# Mutational analysis of a minibinder against an FHA domain-containing protein

The target is an FHA domain-containing protein, with the sequence: MKRIRCPKCYTAISFDDKIYEPGRILVFGCPECQKQFKIRIPRANADKEEERPTFGMLTVLENDFQLKTDIPLYEGDNIIGRFVKGTNANAAFKTVDPSIDTTHCIVNVKPLKNGRTTITLRDAPSGTGTFLQGELLNDRERAFIENGSIINIGAATIILKLHTDDEE

The starting minibinder has the sequence: SRYDYYYKKAYDAFANYDKTGNYDKLVEDMREVYELLKEKEGLTNDDILRGIKDLKKYFKANGIKSSSIPLLTKVVLKIQQ

The predicted pose of the binder on its target:
Amino acid sequence: MKRIRCPKCYTAISFDDKIYEPGRILVFGCPECQKQFKIRIPRANADKEEERPTFGMLTVLENDFQLKTDIPLYEGDNIIGRFVKGTNANAAFKTVDPSIDTTHCIVNVKPLKNGRTTITLRDAPSGTGTFLQGELLNDRERAFIENGSIINIGAATIILKLHTDDEE
Amino acid sequence: SRYDYYYKKAYDAFANYDKTGNYDKLVEDMREVYELLKEKEGLTNDDILRGIKDLKKYFKANGIKSSSIPLLTKVVLKIQQ
């Protein structure tokens, strides 16, 4: 449910924005003053870079090669690597660590019908390898990972942090 | 393969490290391997970094301690500075 205000008399008007497609323009008539006005259903994060929901983040710890960096996780493949302008990684981070490839490892996020989310890690492949909980991944390995999993690439340590739960 | 000699030298350095814990000696032994790769094989710094995963696999297959294998990247980075 969303609440908007009449532009003339400021009367609050509630409506269910979830039944309309993003970007649609609705015409309202104010129940108090009869002013007609238009509201565009926001493309929520559609018109902004973060239109899609995130499932958590990867926290790259600070070291001699980069500052602490948080990378949001989206559904599907999150390709992690050293940021270089014009390269393909969608989850890259700025670092001067030459041992991290521009496409180094991949975190896949797959939401399931039961509300759980499956998250896996694989090497992309890389030149220096990908470690999960201290163990080197094999070339074809797709390892399940969870909140708090520790990933090492190059000299960097990366921690998986999921949104859920939590105790709110 | 062309690189068997270097793999064996690197293995010996890490096997010695597994026995002694002598990190300074490990760095010195690996510096020798690194310099030979550049001088004899003409590899760039980047070429050497891109070969590290295969050497880590060789270490794992040949019994280098799992706790020592991640040191390879850090040792090479220290040598490159």

All structures and binding effects described here are computed rather than measured.

Step 1. Carrying p.Asn22Asp + p.Phe59Leu + p.Pro70Lys, the binder is probably far weaker than the starting design, which serves as the template. Pro70 in helix 4 originally rests against target Phe131, whereas loop residue Asn22 and helix 3 residue Phe59 make no lasting target contact. The variant cannot be placed reliably. Lysine may suit the aromatic patch poorly, but its effect is not isolated.

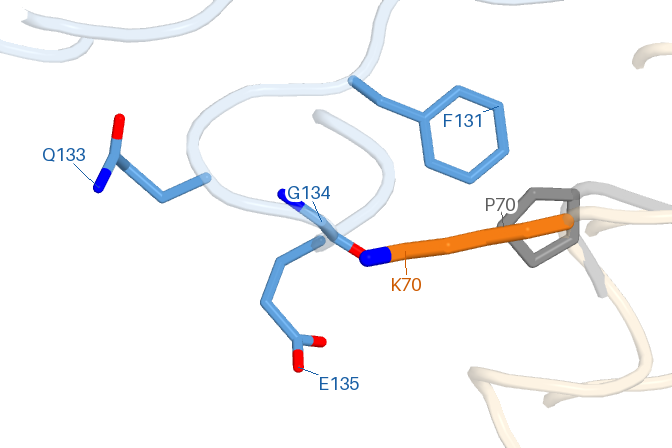
p.Pro70Lys near target Phe131 and Glu135, with the old side chain gray, the new one orange and target residues blue. In every panel, a dashed line is a polar contact in that particular model; the text follows the consensus of the predictions, so the two can differ.

Step 2. The modeled change is p.Arg50Asn + p.Ile69Trp + p.Pro70Ala, and it appears to impair binding. No dependable complex emerges. Asparagine cannot reproduce the salt bridge from Arg50 in helix 3 to target Asp101, and the other mutations reshape two helix 4 residues lying against target Phe131.

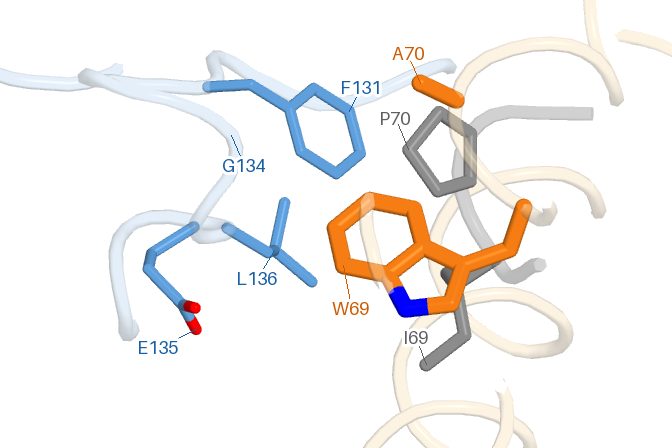
p.Ile69Trp + p.Pro70Ala beside target Phe131, Glu135 and Leu136.

Step 3. p.Lys53Asn + p.Lys57Leu + p.Leu77Asp likely makes binding much looser, and leaves the binder's position uncertain. In the template, both helix 3 lysines pair with target Asp139, and Lys53 also with target Asp123. Leu77 in helix 4 covers target Phe65, Pro98 and Ser99. The mutations thus remove complementary charges and bring an acid to a largely nonpolar patch, and either could be costly.

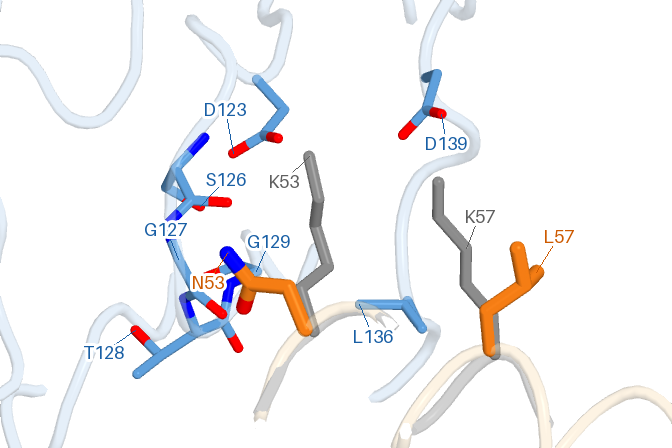
p.Lys53Asn + p.Lys57Leu near target Asp123, Ser126 and Asp139.

Step 4. With p.Gly51Leu + p.Ile52Arg, the binder is probably far weaker than the template. Helix 3 runs close to a target loop here: Gly51 grazes target Gly127, while Ile52 forms a main-chain hydrogen bond with it and touches target Thr128. Larger side chains may obstruct this approach, though there is no trustworthy structure to confirm it.

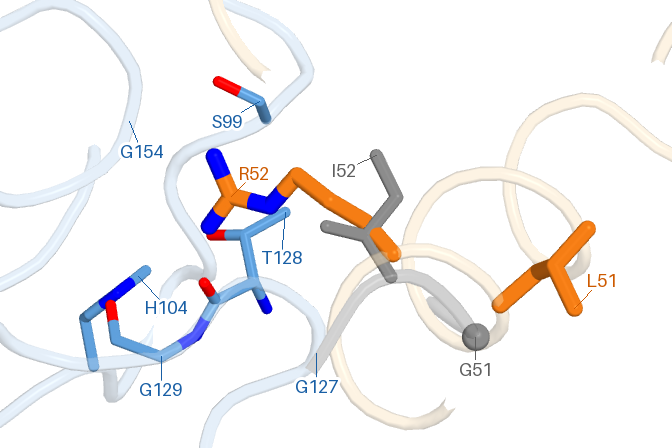
p.Gly51Leu + p.Ile52Arg beside target Gly127 and Thr128.

Step 5. Modeled alone, p.Leu49Ala appears to impair binding severely. Leu49 in helix 3 lies against target Pro98 and Ser99, and the variant has no well-defined binding mode. Alanine is presumably too short to cover this surface.

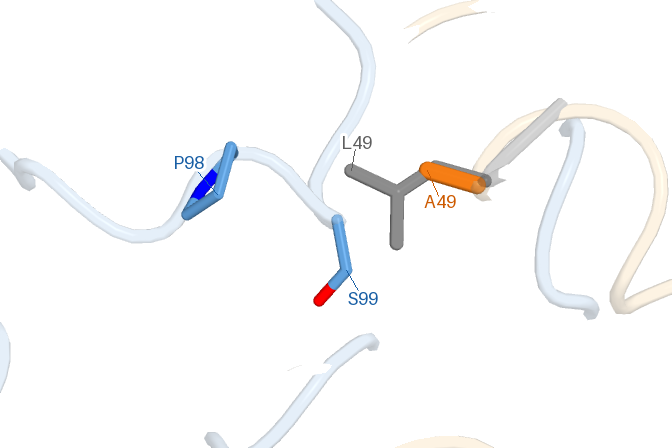
p.Leu49Ala facing target Pro98 and Ser99.

Step 6. p.Ile69Gln likely makes binding much tighter, and the variant becomes the template. Glutamine keeps the helix 4 contact with target Phe131 and adds a hydrogen bond to the backbone of target Gly154, which isoleucine's side chain cannot make and which plausibly contributes to the gain. Among other adjustments, binder Lys60 gains a salt bridge to target Glu135, while binder Lys53 loses its bridge to target Asp123.

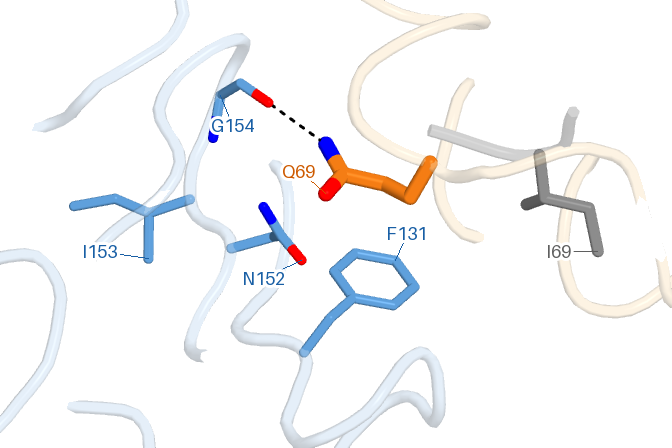
p.Ile69Gln near target Phe131, Asn152 and Gly154.

Step 7. Carrying p.Arg50Ile + p.Lys53Ser, the binder is probably much weaker than the new template. In helix 3, Arg50 leans on target Gly127, while Lys53 hydrogen-bonds to that glycine's backbone and reaches target Thr128 and Leu136. Shorter, uncharged replacements may give up this grip, although their contacts cannot be established.

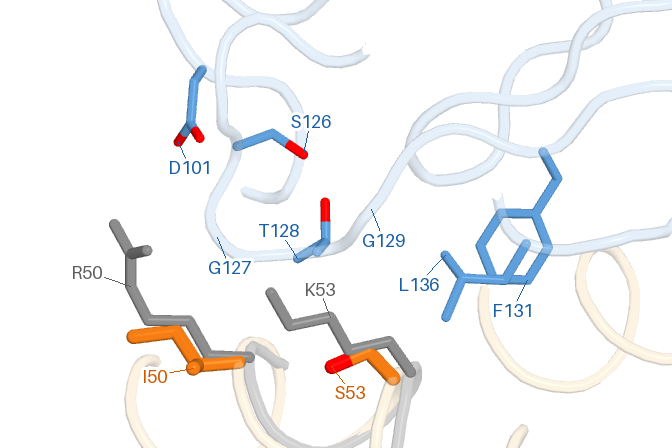
p.Arg50Ile + p.Lys53Ser near target Gly127, Thr128 and Leu136.

Step 8. The change modeled here, p.Arg50Met + p.Lys60Arg + p.Leu77Tyr, appears to impair binding greatly. It alters the residues meeting target Gly127, Glu135 and the Phe65/Pro98 patch, respectively, and yields no reliable complex. Arginine conserves the charge at position 60 in helix 3, while tyrosine adds bulk at 77, but the effects cannot be separated.

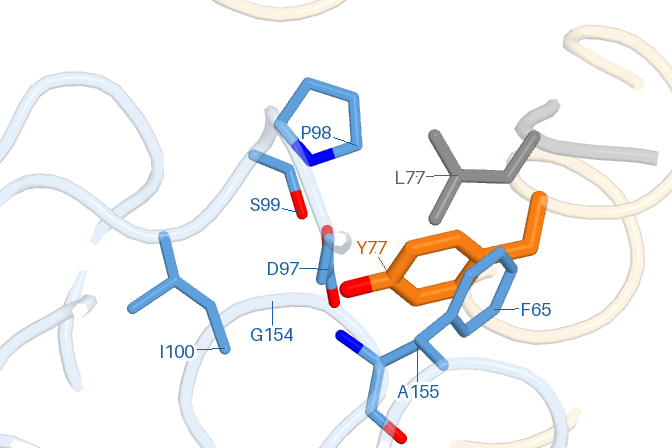
p.Leu77Tyr beside target Phe65, Pro98 and Ser99.

Step 9. p.Thr73Gln likely produces a far looser binder, with no settled orientation. Thr73 in helix 4 fits against target Gly154 and Ala155. Such small residues allow a close approach, which may leave too little room for glutamine.

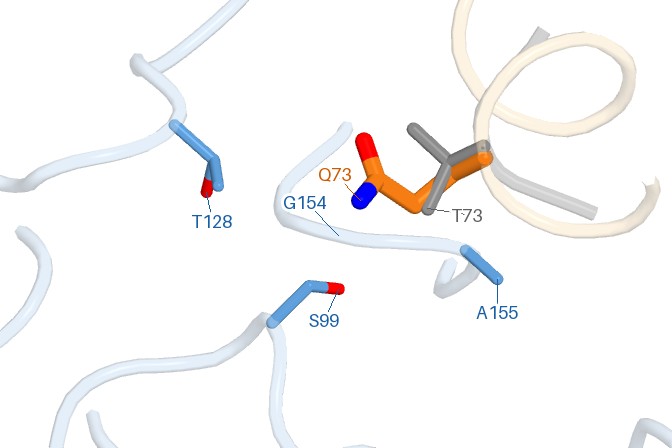
p.Thr73Gln facing target Gly154 and Ala155.

Step 10. With p.Lys56Leu + p.Leu77Tyr, the binder is probably far weaker and cannot be positioned with confidence. Lys56 in helix 3 lies along target Phe131, and Leu77 against target Phe65 and Pro98. Tyrosine recurs from step 8, which casts suspicion on its bulk without isolating it.

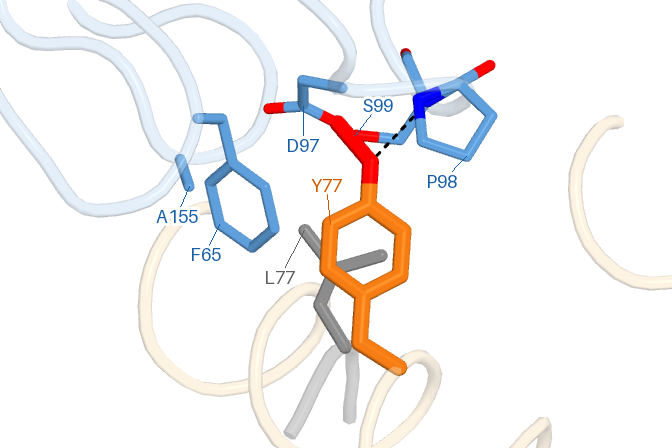
p.Leu77Tyr near target Phe65, Pro98 and Ala155.

Step 11. Modeled next is p.Gln80Met, which appears to impair binding. Neither side chain at this helix 4 position holds a lasting target contact. Elsewhere, binder Lys53 regains target Asp123 but loses a hydrogen bond to target Gly127, and binder Gln69 leaves target Phe131. These mixed changes do not clearly explain the result.

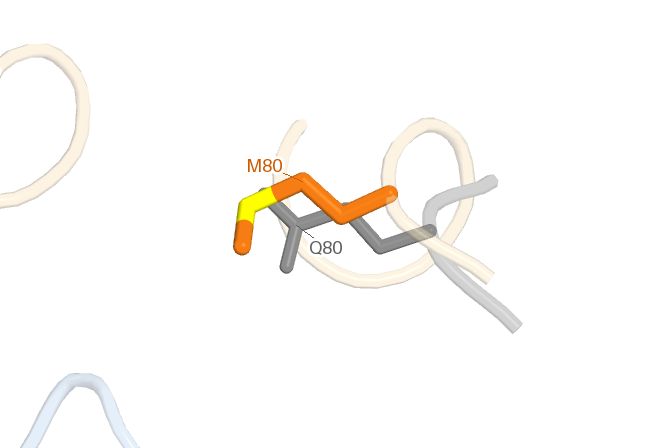
p.Gln80Met, with no target residue near enough to be drawn.

Step 12. p.Leu49Tyr likely loosens binding greatly. Leu49 touches target Ser99 in the template, and no convincing arrangement is found with tyrosine. Together with step 5, this suggests that the site needs a medium-sized aliphatic side chain.

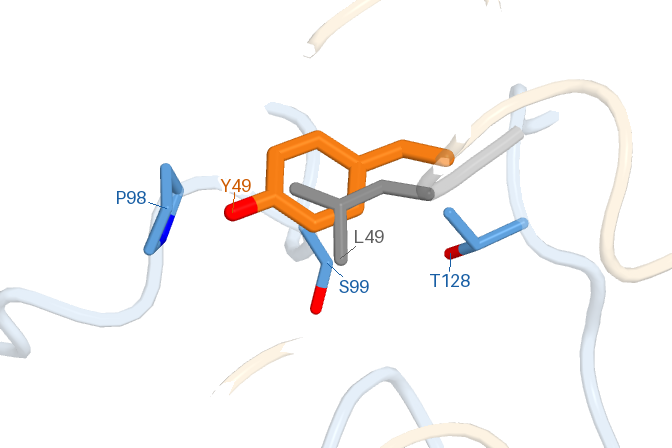
p.Leu49Tyr beside target Pro98, Ser99 and Thr128.

Step 13. Carrying p.Lys60Leu, the binder is probably much weaker than the template. The salt bridge to target Glu135 disappears, and leucine only brushes target Gly134 and Glu135. A new bridge from binder Lys74 to target Asp64 apparently does not compensate for placing a nonpolar group beside the acid.

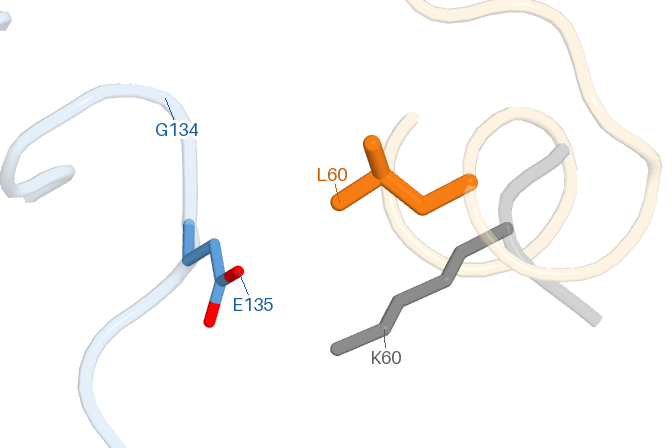
p.Lys60Leu near target Gly134 and Glu135.

Step 14. The modeled mutation is p.Leu77Val, and it appears to impair binding severely, leaving the complex ill-defined. Valine remains hydrophobic but is shorter and less favorable in a helix. Leucine's reach may be needed to meet target Phe65 and Pro98.

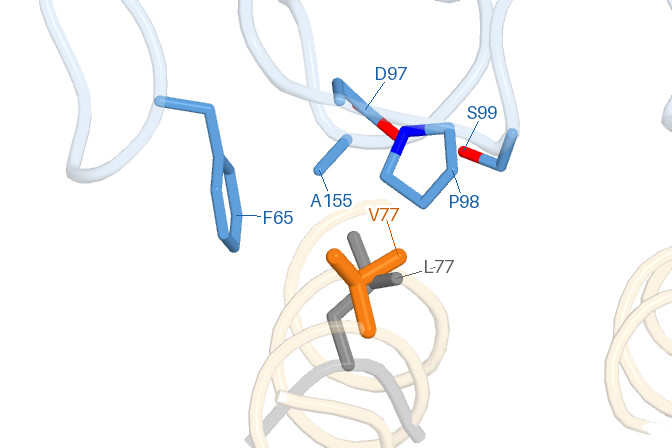
p.Leu77Val facing target Phe65 and Pro98.

Step 15. p.Arg50Asn + p.Lys53His likely gives a far looser binder, whose contacts are uncertain. Both original residues engage target Gly127, and histidine lacks lysine's length and dependable charge. As in steps 3 and 7, replacing Lys53 accompanies a large predicted loss, though always alongside other mutations.

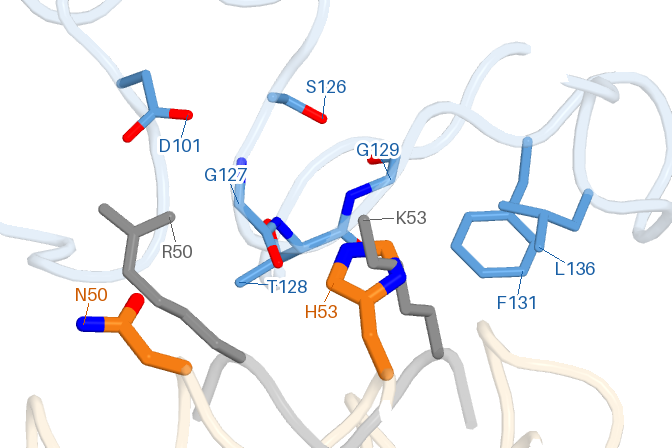
p.Arg50Asn + p.Lys53His near target Asp101, Gly127 and Thr128.

Step 16. With p.Asn45Asp + p.Arg50Lys + p.Pro70Leu, the binder is probably far stronger, and all three mutations enter the template. Whereas Pro70 touches target Asn152, leucine also reaches target Phe131, plausibly burying more nonpolar surface. In helix 3, position 45 makes no lasting contact before or after, and Lys50 only skims target Gly127. The binder also shifts: its Leu49 recovers target Pro98, and its Ile52 recovers target Gly127 and Thr128. Meanwhile its Lys53, Lys60 and Gln69 lose polar bonds to target Gly127, Glu135 and Gly154, respectively. No single mutation can take the credit.

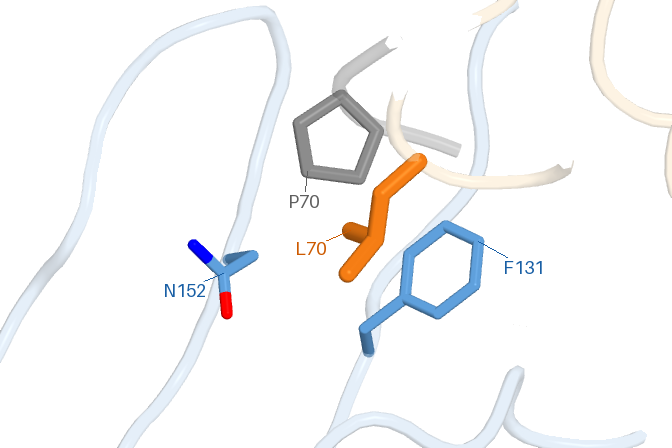
p.Pro70Leu beside target Phe131 and Asn152.

Step 17. The modeled pair p.Lys50Gln + p.Lys56Ile appears to enhance binding and is carried forward. Gln50 replaces a marginal contact with a hydrogen bond to target Asp101. Ile56 gives up lysine's hydrogen bond to the backbone of target Thr128, but keeps target Phe131 and adds target Leu136. An amide facing an acid and a hydrocarbon facing a nonpolar patch are both reasonable matches, and either may contribute.

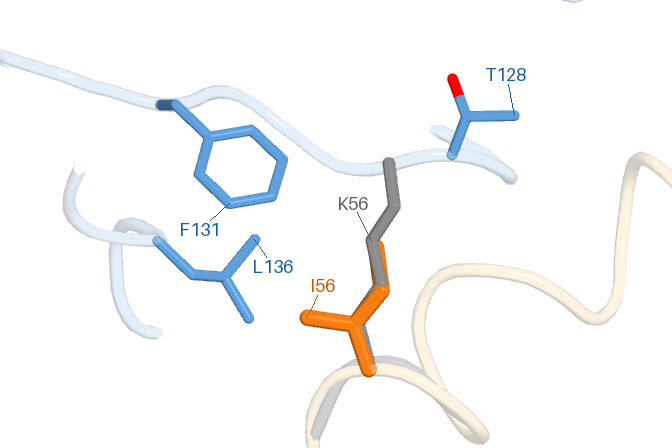
p.Lys56Ile near target Thr128, Phe131 and Leu136.

Step 18. p.Ser66Asn + p.Thr73His likely makes binding much looser, with no credible placement. In helix 4 of the template, Ser66 hydrogen-bonds to target Glu135, and Thr73 sits against target Thr128 and Gly154. Crowding by histidine would agree with step 9, although the serine replacement may also matter.

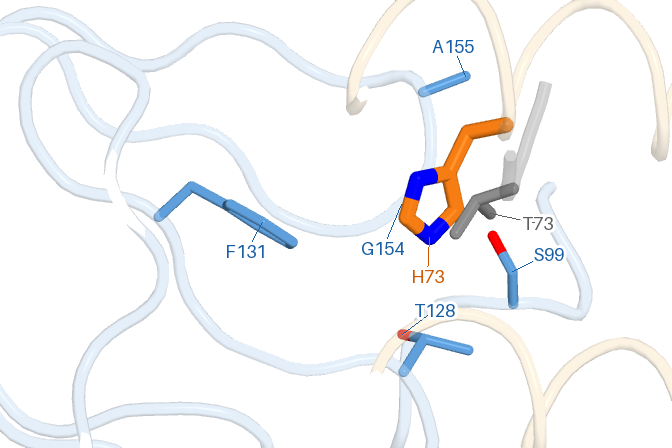
p.Thr73His beside target Thr128, Gly154 and Ala155.

The best design is that of step 17, which is predicted to bind far more strongly than the start, through a confidently modeled interface. It carries p.Asn45Asp + p.Arg50Gln + p.Lys56Ile + p.Ile69Gln + p.Pro70Leu, and its sequence is: SRYDYYYKKAYDAFANYDKTGNYDKLVEDMREVYELLKEKEGLTDDDILQGIKDLIKYFKANGIKSSSQLLLTKVVLKIQQ

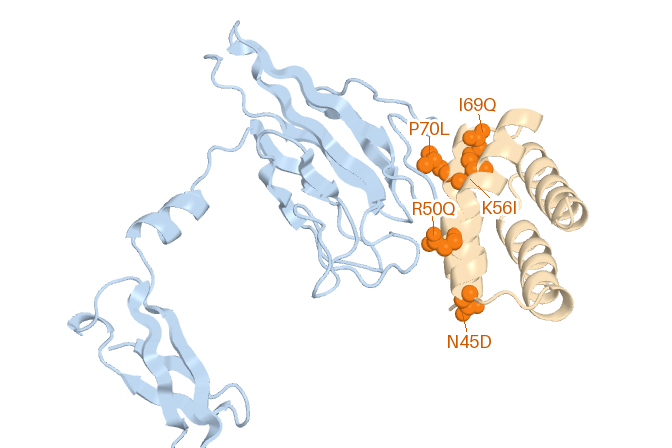
The final complex, with the target pale blue, the binder pale orange and side chains that differ from the start as orange spheres.

The predictions favor an interface built on helices 3 and 4, with aliphatic side chains of well-matched size. Binder Leu49 and Leu77 cover target Pro98 and Ser99, with Leu77 also reaching target Phe65, while binder Ile56 and Leu70 share target Phe131. A compact threonine at binder position 73 fits against target Thr128 and Gly154, and binder Ile52 and Lys53 bond through their main chain to target Gly127.

Around this core, the favored design pairs its Lys53 with target Asp123 and Asp139, its Lys57 with target Asp139, and its neutral polar Gln50 and Ser66 with target Asp101 and Glu135, respectively. Single mutations also support glutamine at binder position 69 and lysine at 60, although their polar contacts do not persist in the final complex. The predictions argue against shortening or enlarging binder Leu49, shortening Leu77, enlarging Thr73 and making Lys60 nonpolar. Less directly, through combined mutations, they disfavor replacing Lys53 or adding bulk at positions 51, 52 and 77.